# Tuning a helical minibinder against ribosomal protein uL14c

The target was large ribosomal subunit protein uL14c from Mesangiospermae.

Target sequence: MIQPQTYLNVADNSGARKLMCIRILGASNRRYAYIGDIVVAVIKEAVPNTTLERSEVIRAVIVRTCKELKRSNGIIIQYDDNAAVVIDKEGNPKGTRIFCAIARELRQLNFTKIVSLAPEVL

Starting minibinder sequence: GDEEIDYLIIKLIDLVTRLRRTRSKREARRIIREILRTLRRLRRAAERDEDSDEELKETVKEITEIVLETIKRAIAAA

Predicted complex (target, then binder):
Amino acid sequence: MIQPQTYLNVADNSGARKLMCIRILGASNRRYAYIGDIVVAVIKEAVPNTTLERSEVIRAVIVRTCKELKRSNGIIIQYDDNAAVVIDKEGNPKGTRIFCAIARELRQLNFTKIVSLAPEVL
Amino acid sequence: GDEEIDYLIIKLIDLVTRLRRTRSKREARRIIREILRTLRRLRRAAERDEDSDEELKETVKEITEIVLETIKRAIAAA
């Protein structure tokens, strides 16, 4: 379950490695973030000598979750971690590459730029 | 409501990012004033929420700490 105080892996090469979620944007009555939700997060680990640094607050989109996803064909998908991609205020990824798999639901949610950078869409 | 709180948080993120990037002392002072104004609005909005939960209070507390630390660093660099 992704909620404030949940740590997230960064699935891109933006320079951030670990995030901590502090707010789920647009979640009036929801307590958890799901695939495609945009969160506000604090960078807890970052690669040295990049534009992103520890303690910086950024926006990110959830691309993997440990929560089971039941799809319409009856298949259940579950990722090994909770992961996010760092985005700018226009919703574009700040990195140029995405690592590992991301959820195919992101295509339906119009995150086409992110999907195009991913090596695997499950 | 939640839309106002989200707007204020996003505005704070943008302002803090600009403060980290600026090299102008005059621009930094302008940004700091706007940050503090926006932070006061966020804290008031969170307090007016009669249904305010512990989660929102913790989020506001976290943002406040980050904002103040960013301001301290900006002042020290001047």

All structures and outcomes described here were computed predictions, and none was measured in an experiment.

## Helix 1 and its neighbours on helix 3

Step 1 substituted Asp6→Ile and Ile13→Leu in the binder. Put simply, the pair was predicted to make it stick far less tightly, so the starting design remained the running best. Asp6 had formed a salt bridge with target Arg23, rested against target Leu25 and hydrogen-bonded to the backbone of target Gly26, while Ile13 had covered target Val40 and Val57. The variant could not be placed reliably on the target. Isoleucine cannot make aspartate's polar contacts, which was a plausible cause, although the new shape at position 13 may also have mattered.

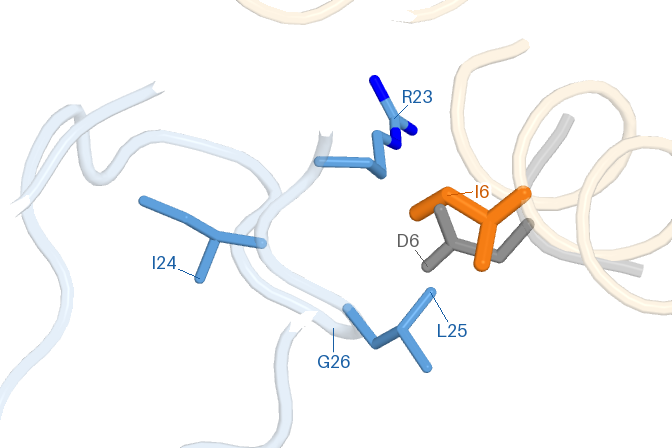
Asp6→Ile, laid onto the earlier pose near target Arg23, Leu25 and Gly26, with the old side chain gray, the new one orange and target residues blue. The close-ups each come from a single predicted structure, whose polar contacts are dashed; the discussion ignores those that don't recur across predictions.

Step 2 tried Ile13→Gln with Glu62→Arg. If tested, this variant would be expected to come out about level with the running best, and it was not kept. Gln13 gave up target Val40 but lay against target Val57 and Ile58, with hydrogen bonds to the target's Val57 backbone and Arg59. On helix 3, Arg62 leaned on target Met20, which the glutamate had only grazed. The new polar contacts may have offset the loss of hydrophobic surface at position 13.

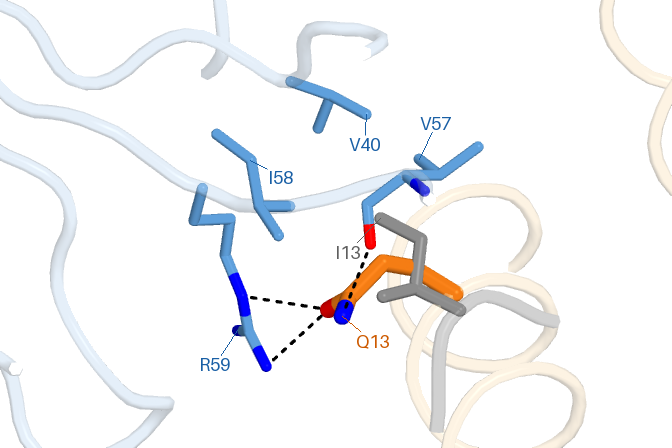
Ile13→Gln beside target Val40, Val57, Ile58 and Arg59.

Step 3 combined Ile5→Tyr and Arg20→Tyr. In this variant, the binder's modelled hold was far weaker. Ile5 had only brushed target Arg23, whereas Arg20 had made a salt bridge with target Glu53 and lain along target Glu56. No dependable bound arrangement emerged, so the tyrosines' contacts were unknown, but removing a positive charge from that acidic patch was a likely liability.

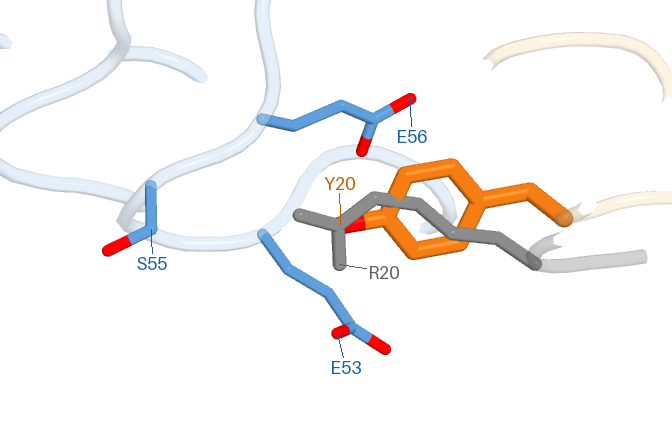
Arg20→Tyr beside target Glu53, Ser55 and Glu56.

Step 4 made Arg21→Gly and Glu62→Gly. In their presence, predicted binding appeared diminished. Arg21's salt bridge with target Glu56 disappeared, as did Glu62's faint contacts with target Gln5, Met20, Ile22 and Lys44, and neither glycine engaged the target. The missing charge pair could explain the decline, but so could glycine's tendency to destabilize helices.

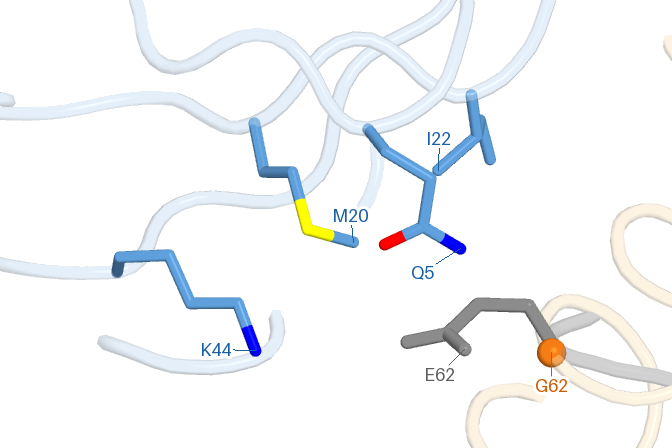
Glu62→Gly near target Gln5, Met20, Ile22 and Lys44.

Step 5 paired Ile5→Val with Arg20→Ala. Introduced into the running best, they produced a loss in computed binding. Val5 settled against target Arg23, but Ala20 was too short to reach target Glu53 or Glu56. Since position 5 gained contact while the design declined, the missing arginine was the more likely cause.

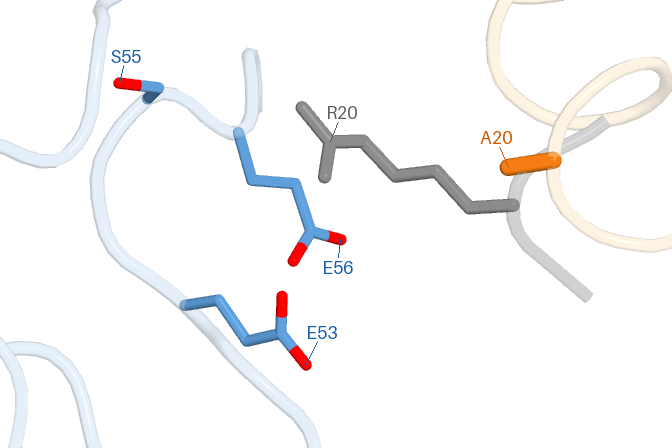
Arg20→Ala near target Glu53, Ser55 and Glu56.

Step 6 returned to Arg20→Tyr, this time with Ile5→Glu. In short, the binder was predicted to stick far less tightly, and its position on the target became uncertain. Tyr20 had now fared worse than Ala20 with two different partners. That suggested a cost from the ring beyond the lost charge, although the differing residues at position 5 blurred the comparison.

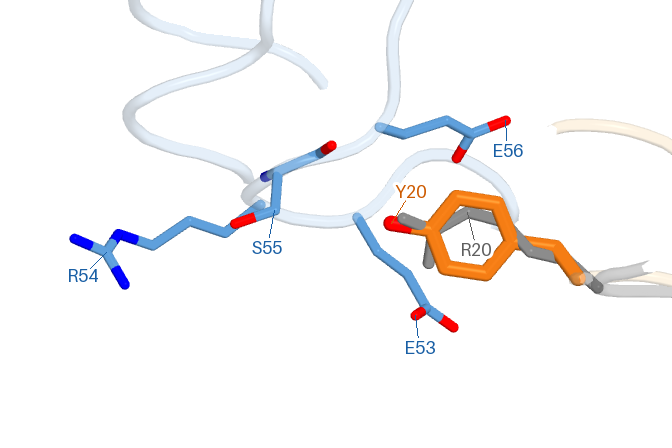
Arg20→Tyr alongside target Glu53, Arg54, Ser55 and Glu56.

## Where the helices cross the target's strands

Step 7 brought together Asp6→Thr, Ile66→Trp and Arg73→Tyr. In a test, this design would be expected to finish far behind the running best. Ile66 had sat on target Val42 and Val57, Asp6 had paired with target Arg23, and Arg73 had made no lasting contact. With no trustworthy complex to inspect, the likeliest explanations were the lost charge at position 6 and an indole too large for the valine patch.

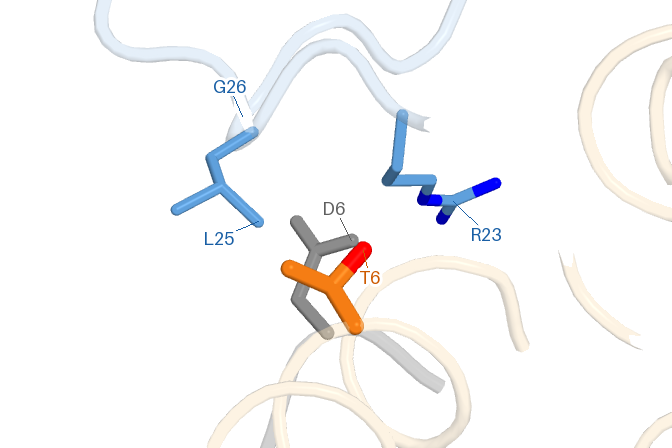
Asp6→Thr, laid onto the earlier pose near target Arg23, Leu25 and Gly26.

Step 8 changed helix 3 through Thr59→Trp and Ile66→Leu. The variant's predicted grip was much weaker. Thr59 had hydrogen-bonded to the backbone of target Ile22 and rested on target Arg23, and the new design found no well-defined placement. Tryptophan may have crowded that strand, or leucine may have fitted target Val42 and Val57 less well than the β-branched isoleucine.

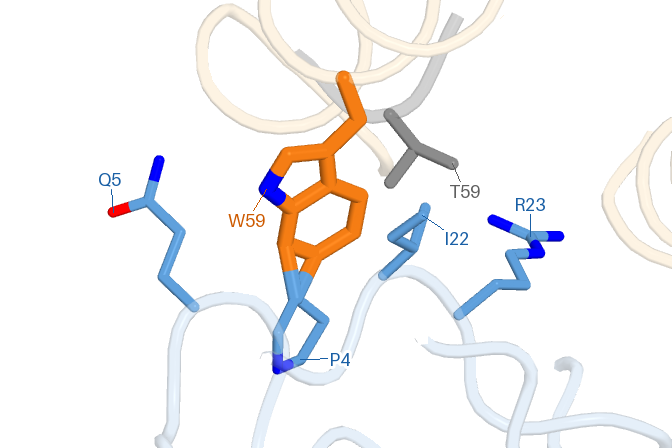
Thr59→Trp near target Pro4, Gln5, Ile22 and Arg23.

Step 9 introduced Val16→Gln and Thr59→Gln. With these present, modelled binding appeared greatly enhanced, and the variant became the running best. Val16 had made no persistent contact, but Gln16 reached the backbone of target Val57 with a hydrogen bond. Gln59 traded threonine's backbone bond for one to target Arg23 and lay against both that residue and target Ile22.

Elsewhere, binder Ile10 gained contact with target Arg59, and Ile13 with target Ile58 and Arg59, while Ile9 left target Arg23 and Glu55 left target Pro4. Glutamine carries a hydrogen-bonding amide on a slim, flexible arm, which probably suited these exposed strands. The gain could not be divided between the two substitutions.

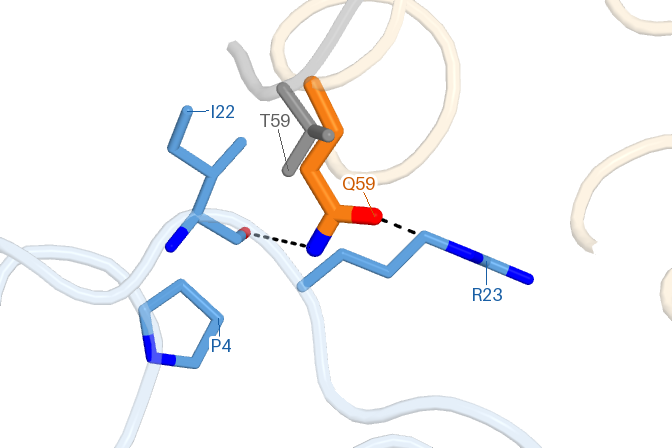
Thr59→Gln near target Pro4, Ile22 and Arg23.

Step 10 added Ile9→Val, Ile13→Tyr and Leu56→Ala to that design. Simply put, they were predicted to loosen binding greatly, and they were dropped. Val9 still touched target Val40, and position 56 still only skimmed target Arg23. Tyr13 kept isoleucine's contacts with target Val57, Ile58 and Arg59 and added hydrogen bonds to the target's Ile87 backbone and Lys94, while binder Ile5 picked up target Arg23. These contacts did not explain the decline, a reminder that extra hydrogen bonds need not mean a better design.

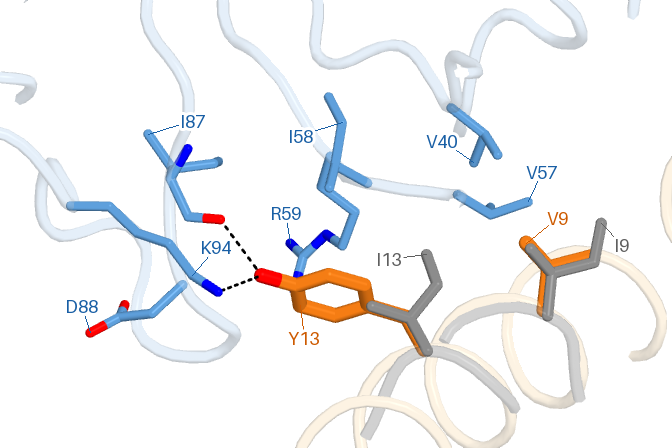
Ile13→Tyr and Ile9→Val among target Val40, Val57, Ile58, Arg59, Ile87 and Lys94.

## The middle of helix 1

Step 11 made Glu3→Ala, Thr17→Ser and Glu34→Gln. Put to a test, this variant would be expected to come out ahead of the running best, and all three substitutions were carried forward. Positions 3 and 34 had no stable target contact before or after, and position 17 merely exchanged a glancing approach to target Lys94 for one to target Glu56. Neighbouring Gln16, however, now nestled against target Glu56 and Val57. The smaller serine may have let it settle, or removing two negative charges may have helped, but neither idea was tested separately.

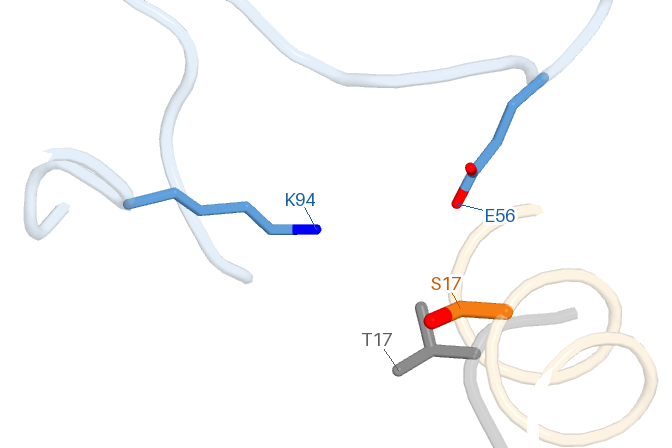
Thr17→Ser near target Glu56 and Lys94.

Step 12 tried Gly1→Asp, Ile10→Asn and Lys61→Arg. In this variant the computed hold was essentially unchanged, and the running best stayed as it was. Ile10 had rested on target Leu25 and Arg59. Asn10 instead hydrogen-bonded to that arginine, and binder Asp14 gained a salt bridge to it. Positions 1 and 61 remained out of contact, so polar interactions seemed to have made up for lost packing.

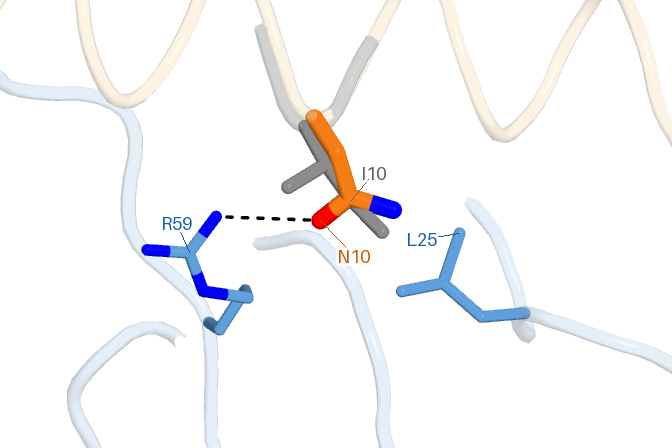
Ile10→Asn beside target Leu25 and Arg59.

Step 13 combined Ile13→Asp, Asp14→Trp and Arg20→His. In their presence, predicted binding appeared sharply diminished. Asp13 formed a salt bridge with target Arg59 but abandoned target Val40, Val57 and Ile58. Trp14 only leaned on target Lys89, where aspartate had made a charge pair. His20 hardly reached the region where arginine had engaged target Glu53, Glu56 and the Ser55 backbone, and binder Gln16 lost its contacts too. The new salt bridge apparently could not repay such widespread losses along the helix.

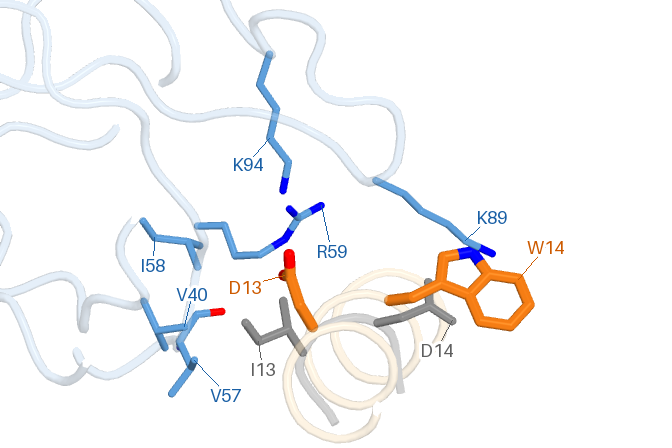
Ile13→Asp and Asp14→Trp among target Val40, Val57, Ile58, Arg59 and Lys89.

Step 14 repeated Gly1→Asp and Ile10→Asn with Lys61 left alone. Introduced into the running best, they produced no net change in predicted binding and were not retained. Asp1 again stayed clear of the target, while Asn10 and Asp14 again engaged target Arg59. The repeat suggested that Lys61→Arg had mattered little in step 12 and that position 10 could accept a polar side chain.

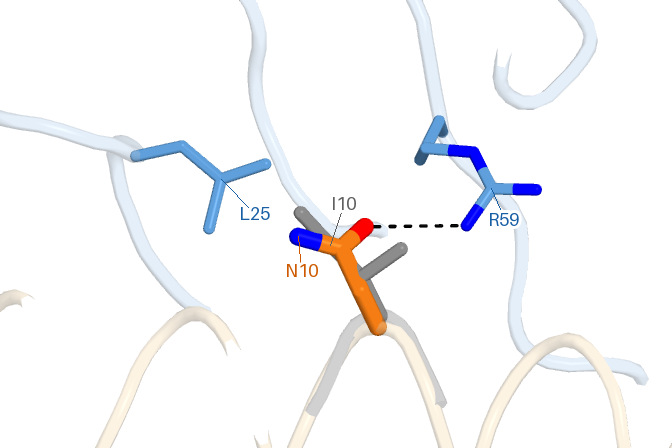
Ile10→Asn with target Leu25 and Arg59.

## The rim of the interface and the strands within it

Step 15 made Arg21→Gln and Glu62→Asp. In plain terms, the binder was predicted to stick less tightly. Arg21 had held target Glu56 through a salt bridge and the backbone of target Thr51 through a hydrogen bond, and Gln21 kept neither. Glu62 had hydrogen-bonded to target Gln5, which the shorter aspartate scarcely reached. Binder Gln16 also lost its packing against target Val57. Charge and reach probably mattered here, but as in step 4, the two positions changed together.

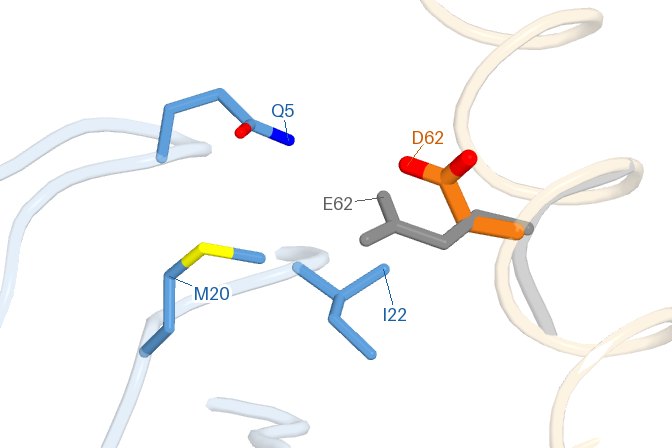
Glu62→Asp near target Gln5, Met20 and Ile22.

Step 16 introduced Ile13→Trp, Arg20→Asn and Gln59→Tyr. If tested, the design would be expected to trail the running best by a wide margin. It could not be positioned with any certainty. Large rings had replaced the isoleucine over target Val40 and Val57 and the glutamine beside target Ile22 and Arg23, while asparagine offered no charge to target Glu53. Crowding, lost attraction or both could have been responsible.

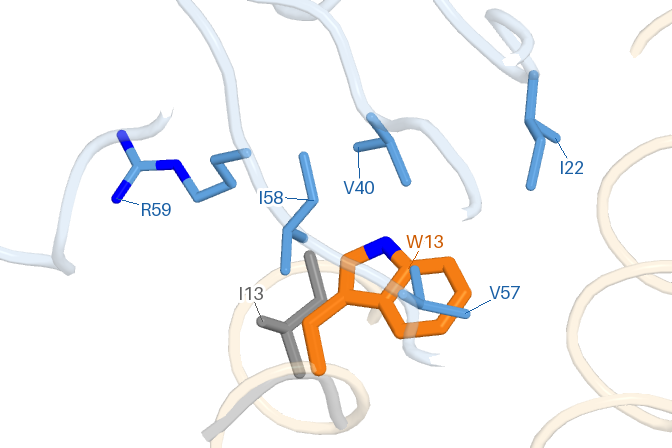
Ile13→Trp, laid onto the earlier pose near target Ile22, Val40, Val57, Ile58 and Arg59.

Step 17 paired Asp2→Trp with Gln59→Ala. The variant's modelled hold was about the same, and it was not adopted. Asp2 had formed a salt bridge with target Arg23 and touched target Ser28, whereas Trp2 spread over the target loop of Gly26, Ala27 and Ser28. Ala59 stayed against target Ile22 and Arg23 without glutamine's hydrogen bond, and binder Leu56 gained contact with that arginine. Either the new packing compensated, or the lost polar contacts had contributed little.

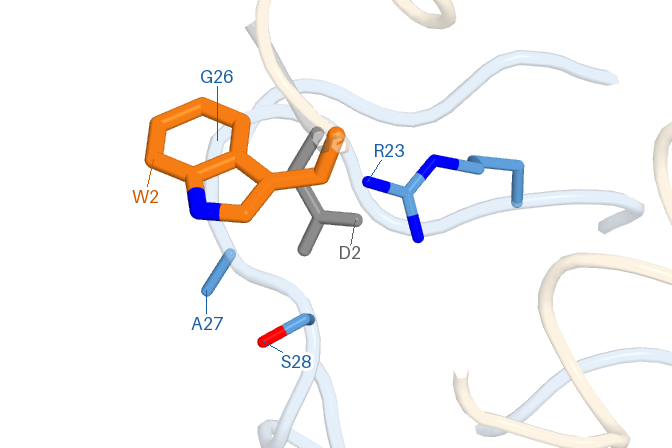
Asp2→Trp beside target Arg23, Gly26, Ala27 and Ser28.

## The whole interface

The overall best design came from step 11. It carried Glu3→Ala, Val16→Gln, Thr17→Ser, Glu34→Gln and Thr59→Gln, and it was predicted to bind far better than the start, with a confidently modelled interface.

Final sequence: GDAEIDYLIIKLIDLQSRLRRTRSKREARRIIRQILRTLRRLRRAAERDEDSDEELKEQVKEITEIVLETIKRAIAAA

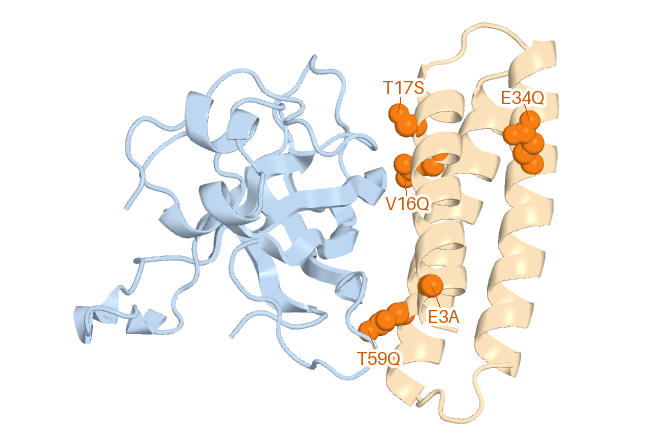
The final complex, with the target pale blue, the binder pale orange and side chains that differ from the start as orange spheres.

The predictions favored a compact hydrophobic centre, with binder Ile9, Ile13, Ile63 and Ile66 covering target Ile22, Val40, Val42 and Val57. Beside it, they favored glutamines at positions 16 and 59, bonding to the target's Val57 backbone and Arg23 respectively. Around the rim, they favored complementary charges: Asp6 facing target Arg23, and long, positive Arg20 and Arg21 facing target Glu53 and Glu56. Asp14 and Glu62 added polar contacts with target Lys89 and Gln5. There was some latitude, since Asn10, Gln13 with Arg62, and Trp2 with Ala59 all appeared in variants that held level.

The predictions argued against aromatic rings at positions 13, 20, 59 and 66, and against replacing Asp6, Arg20 or Arg21. Every variant with one of those changes was predicted to bind more weakly, although each also carried other substitutions. The favored binder placed modest aliphatic side chains over the target's strands, flexible amides beside them and matching charges at the edges.